Variants of a minibinder against guanidine hydrolase-activating protein A

The target was guanidine hydrolase-activating protein A from Synechocystis sp.

Target sequence: MHETDMTKALIMTIQDWFDQQVEKPQITKIHLLVGQFTCVEPVSLQFAFEVQTKQTFLNGAELVIKDVPLVAYCHTCQTEYSPEIGLQYSCPTCRSPMDDIRSGRELKIDRIEHHQCTPA

Starting binder sequence: SLEDRRFVASVMRKIAKIKLDIKNARTIRELKRIERDINRVLREINAFGPAHGLEIPLMNYKIKLNYLKFKVKRLEKELQ

In silico complex, binder last:
Amino acid sequence: MHETDMTKALIMTIQDWFDQQVEKPQITKIHLLVGQFTCVEPVSLQFAFEVQTKQTFLNGAELVIKDVPLVAYCHTCQTEYSPEIGLQYSCPTCRSPMDDIRSGRELKIDRIEHHQCTPA
Amino acid sequence: SLEDRRFVASVMRKIAKIKLDIKNARTIRELKRIERDINRVLREINAFGPAHGLEIPLMNYKIKLNYLKFKVKRLEKELQ
């Protein structure tokens, strides 16, 4: 995963949305859901965002990252479990392989906060 | 609506195919075709989203497609 490419994709997508607005909003925060199982380092993503948004329509906007836990479902045990990233991914009870991920792969915008220009 | 769900399903299928095509691509010509396919899906989303009040919900598919496009461009550079 290249955080710079992900940041470019995020900025490009928001740029497209921004360009389509009749009145250009001042974007103040972008709320991003990032799953633990995405291999995305939040600090690196925030740094890349800050660097890449200088002198753009997003200058000064804050990237707010909500961490989404890895949750898997064991069909044998009929229960959810949360594997420890980097250690053991199989079901802690029956050792069945992790094959039903219920959360932790998210990489998406949750919402965009913005101001409109004050009417005359 | 059923039309909205059908459109989303079609975008998801096209993204899945694009991911597979990237995995299997071996030439710059194949990568450039994949880039054109990505751009086509982006245009479909741009036309459908606003007309159906889905612009923001579909934005996350656009993020995925733009990421895949940068990955394709990186792979093109590596093959040169």

All structures and outcomes here were computed, so statements about binding describe predicted interface quality and rest on no experiment.

The first candidate carried the binder mutations Asn46Asp/Asn60Pro and ranked far worse than the starting design. Asn46, in helix 2, had only grazed target Gln20, whereas Asn60, in helix 3, had rested against target Lys108 and Ile109 and hydrogen-bonded to the Ile109 backbone. The mutant could not be placed reliably on the target, so its contacts offered no explanation.

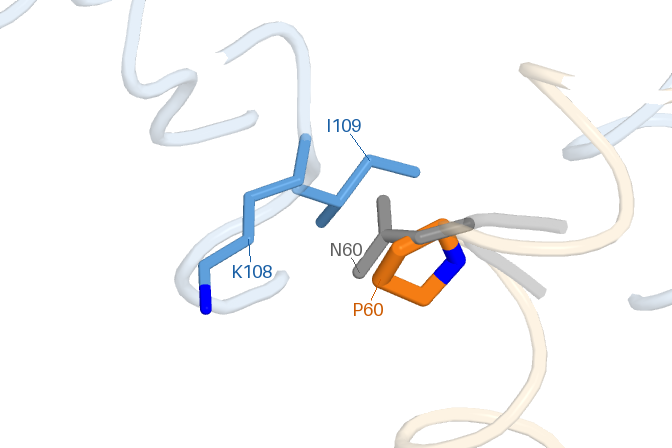
Asn60Pro beside target Lys108 and Ile109, with the old side chain gray, the new one orange and target residues blue. Throughout, dashed lines are the polar contacts of just the one model drawn; only those that persist from model to model count as bonds in the text.

Glu55Gln/Asn66His, both in helix 3, ranked about level with the start. Gln55 kept the contact with target Trp17 and added a hydrogen bond to Gln20. His66 still lay against target Ala9 and Met12, but now packed against Thr13 and hydrogen-bonded to Asp16 instead. The rearranged polar contacts brought no net gain, and neither mutation was kept.

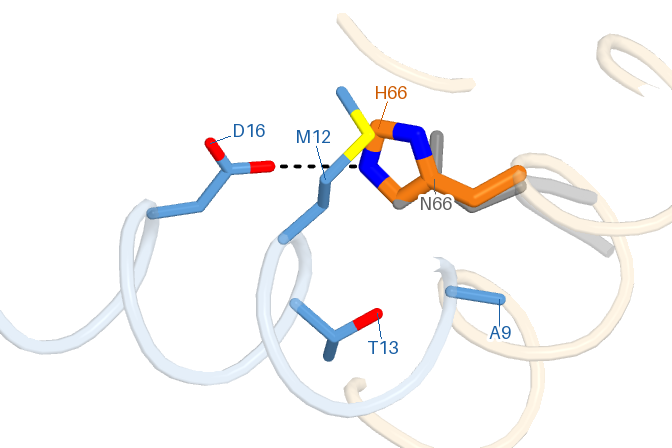
Asn66His with target Ala9, Met12, Thr13 and Asp16.

Ile56Met/Asn60Trp was computed to be highly unfavorable. Binder Ile56 had leaned on target Trp17 from helix 3, and the mutant had no dependable binding geometry. An indole may have been too bulky to replace the small amide at position 60, although the effects of the two mutations could not be separated.

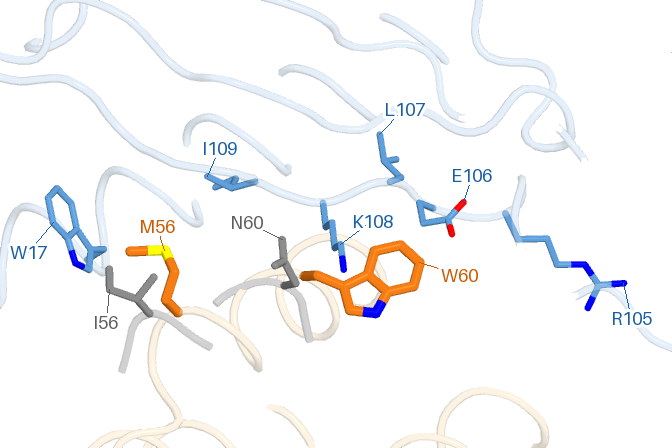
Ile56Met/Asn60Trp with target Trp17 and the stretch from Arg105 to Ile109.

Asn60Pro alone gave a much poorer predicted binder, again with no reliable placement, so the proline did not need Asn46Asp to cause a large loss. Proline lacks the side-chain amide that had reached target Ile109, and it probably also distorted helix 3, since it cannot donate a backbone hydrogen bond.

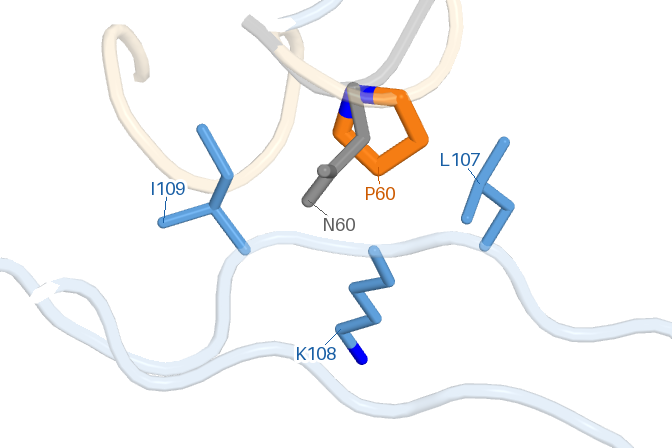
Asn60Pro with target Leu107, Lys108 and Ile109.

With Asn60Phe, the modelled interaction became far weaker. The ring lay against target Glu106 and Lys108 but lost both the packing and the hydrogen bond with Ile109, while binder Ile56 came away from target Trp17. A large aromatic group apparently fitted poorly beside this target strand. The starting design remained the current lead.

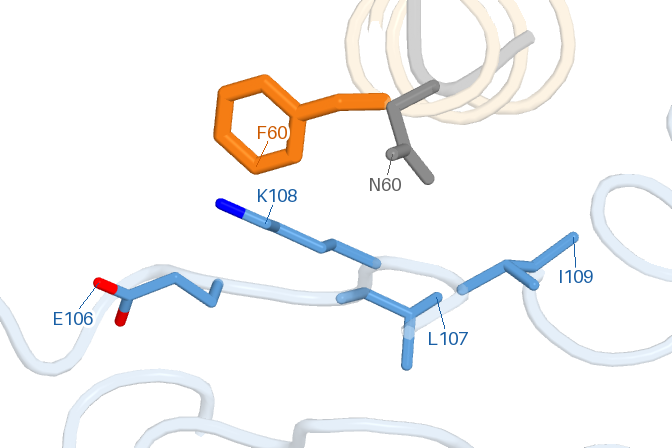
Asn60Phe with target Glu106, Leu107, Lys108 and Ile109.

Arg74Val, near the end of helix 3, ranked worse. The arginine had touched target His2 and formed a salt bridge with Asp5, whereas valine made no lasting contact. Binder Met59 also shifted from target Ile109 to Ile14. The short, nonpolar, β-branched side chain may have suited neither these polar surroundings nor the helix.

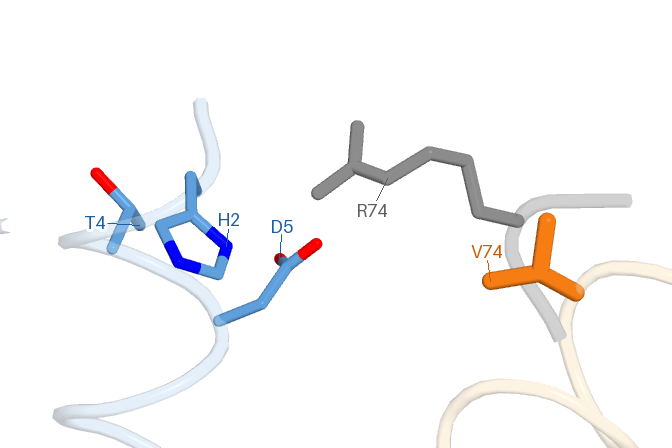
Arg74Val with target His2, Thr4 and Asp5.

Phe70Leu, in helix 3, was computed to be favorable and became the current lead. Phenylalanine had covered target Asp5, Lys8, Ala9 and Met12, and leucine retained all but Asp5. Elsewhere, binder Asn46 gained a hydrogen bond to target Asp16, and binder Ile56 lost its contact with target Trp17. The smaller aliphatic side chain may have let the binder settle more comfortably along the target helix.

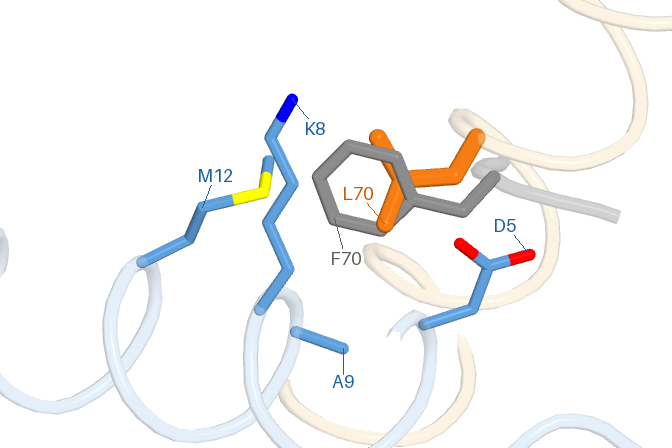
Phe70Leu with target Asp5, Lys8, Ala9 and Met12.

Arg74Gln, made on this new lead, left the modelled interaction essentially unchanged and was not retained. The salt bridge to target Asp5 disappeared, and glutamine found no persistent partner. The bridge therefore seemed dispensable in this background, suggesting that the earlier valine had suffered from more than the loss of a charge.

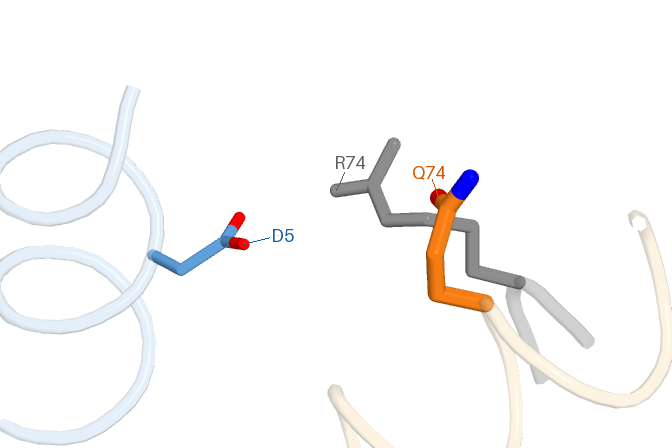
Arg74Gln with target Asp5.

Asn60Tyr/Ile63Tyr was far inferior by the score. In the current lead, Asn60 touched only target Lys108, and tyrosine added Leu107. Ile63, in the middle of helix 3, had nestled among target Leu10, Thr13 and Ile109; its replacement kept Leu10 but otherwise met Met6, Ala9 and Leu107. Either ring could have spoiled the fit, though the result echoed that of phenylalanine at position 60.

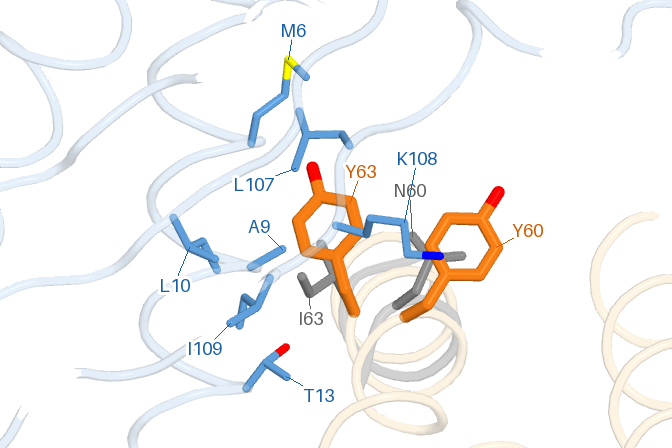
Asn60Tyr/Ile63Tyr with target Met6, Ala9, Leu10, Thr13 and Leu107 to Ile109.

Pro50Arg/Asn60Gln gave a better predicted binder, and both mutations joined Phe70Leu in the current lead. Pro50, in helix 2, had made no regular contact, and arginine merely brushed target Gln20. Gln60 lay against target Lys108 as asparagine had, while binder Ile56 regained target Trp17. The longer amide may have fitted better, or removing proline may have relaxed helix 2, but neither mutation was tested alone.

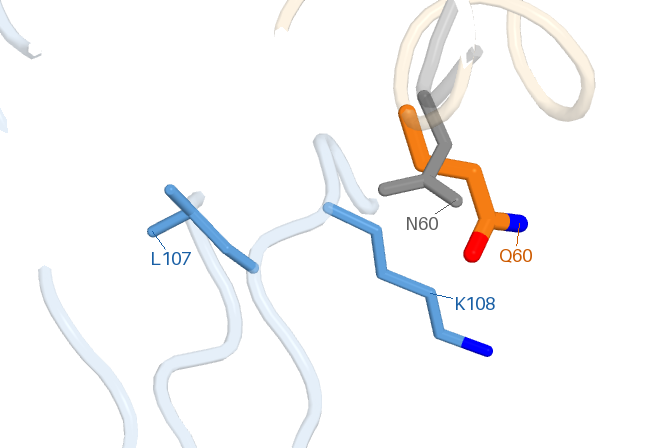
Asn60Gln with target Leu107 and Lys108.

Ile56Lys/Tyr67Gly ranked far below the current lead. Ile56 had packed against target Trp17 and Ile112, a hydrophobic patch that the charged lysine did not engage. Tyr67, also in helix 3, had hydrogen-bonded to target His2 and covered His2, Asp5 and Met6, whereas glycine scarcely reached Ala9. Both mutations removed packing, and glycine may also have loosened the helix, so the loss could not be assigned to one.

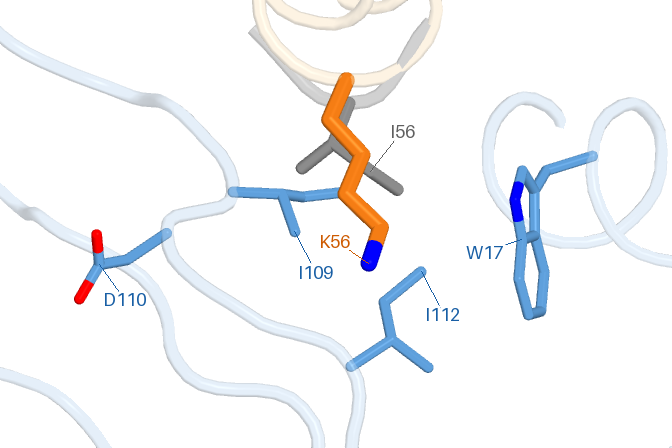
Ile56Lys with target Trp17, Ile109, Asp110 and Ile112.

Glu55His was computed to be neutral and was not adopted. Both side chains only skimmed target Trp17 and Gln20, although binder Ile56 traded target Trp17 for Ile109. Together with the earlier glutamine, this suggested that position 55 was a tolerant site on the rim.

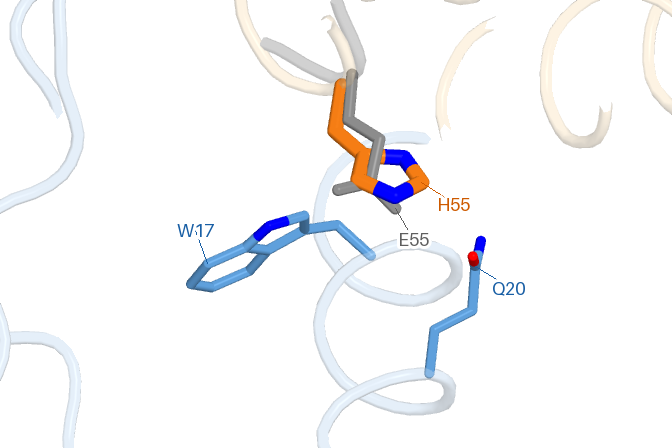
Glu55His with target Trp17 and Gln20.

Arg50Lys/Ala51Lys ranked about the same as the current lead, which stayed in place. Lys50 had the same marginal contact with target Gln20 as arginine, and neither residue at position 51 engaged the target. The added charge on helix 2 apparently had no partner.

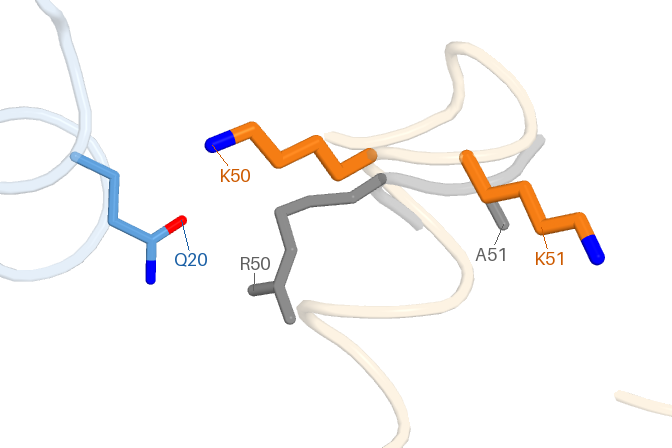
Arg50Lys/Ala51Lys with target Gln20.

Val41Thr/Ala51Lys was equivalent by the score and was not carried forward. Neither helix 2 position held a target contact before or after mutation, which probably explained why greater polarity mattered so little.

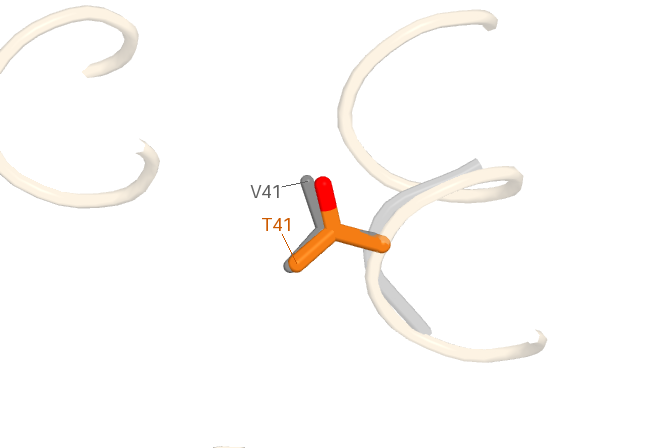
Val41Thr, with no target residue near enough to be drawn.

Arg50Lys alone made no appreciable difference to predicted binding, and arginine stayed. The faint contact with target Gln20 vanished in this model, so it was unlikely to have contributed much.

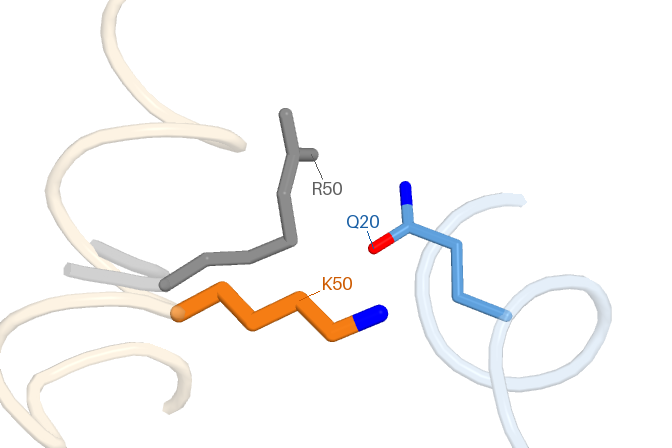
Arg50Lys with target Gln20.

Gln60Ile weakened the modelled interaction. Isoleucine kept target Lys108 and added Leu107, and binder Met59 picked up target Ile14, so lost contacts did not explain the result. Like the other variants at position 60, it was consistent with a preference for an unbranched polar amide beside the target strand. Glutamine was retained.

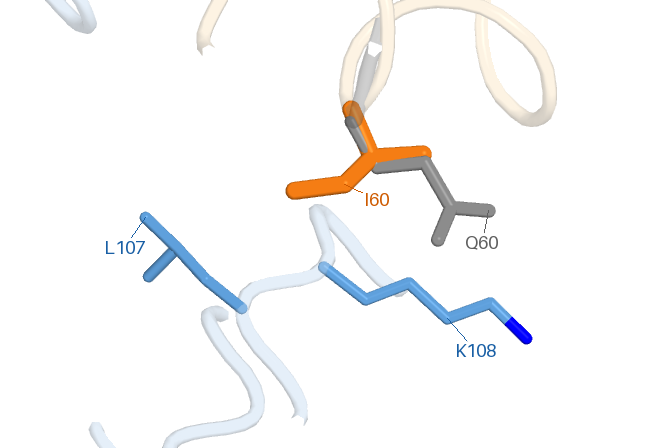
Gln60Ile with target Leu107 and Lys108.

Met12Glu/Ile18Val, in helix 1 of the binder, ranked on a par with the current lead and was not kept. Neither the old nor the new side chains made sustained contact with the target, as expected of positions away from the binding face.

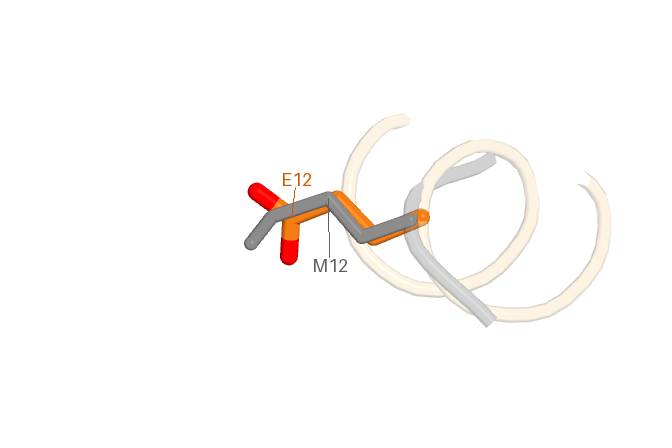
Binder mutation Met12Glu, with no target residue near enough to be drawn.

The best design overall was Pro50Arg/Asn60Gln/Phe70Leu. It ranked far better than the start, and its interface was predicted with confidence.

Final binder sequence: SLEDRRFVASVMRKIAKIKLDIKNARTIRELKRIERDINRVLREINAFGRAHGLEIPLMQYKIKLNYLKLKVKRLEKELQ

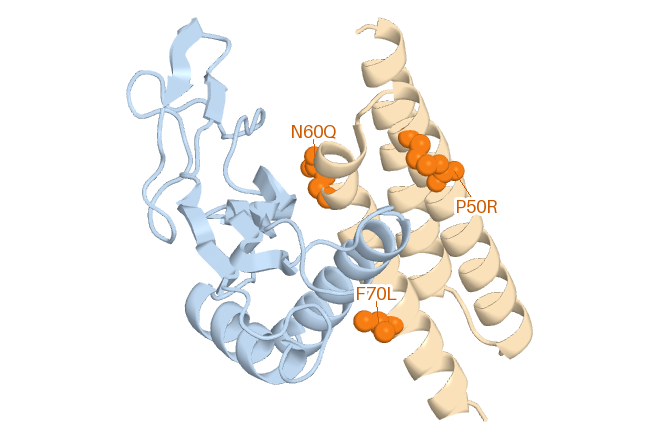
The whole final complex, with the target pale blue, the binder pale orange and the side chains that differ from the start as orange spheres.

Taken together, the predictions favored a binder that laid one helix along the target's N-terminal helix and the neighboring strand. The hydrophobic center comprised binder Ile56, Met59 and Ile63, which between them covered target Leu10, Thr13, Trp17, Ile109 and Ile112. Farther along, binder Tyr67 supplied packing and a hydrogen bond to target His2, and leucine was preferred to phenylalanine at position 70, against target Asp5, Lys8, Ala9 and Met12. Polar contacts flanked these, with binder Lys62 and Asn46 engaging target Asp16 and binder Asn66 bonding to target Thr13. Of these positions, only 70 was mutated in isolation, so the roles of the others were inferred from contacts and, in some cases, paired mutations.

At binder position 60, the predictions favored glutamine or asparagine beside target Lys108 and disfavored proline, isoleucine and every candidate with an aromatic ring there. At position 74, they accepted a long polar side chain, arginine or glutamine, and penalized valine. They also argued against combining a charge at 56 with loss of the ring at 67, and against paired tyrosines at 60 and 63. Binder positions 12, 18, 41, 51 and 55 tolerated the substitutions tried but offered no predicted gain.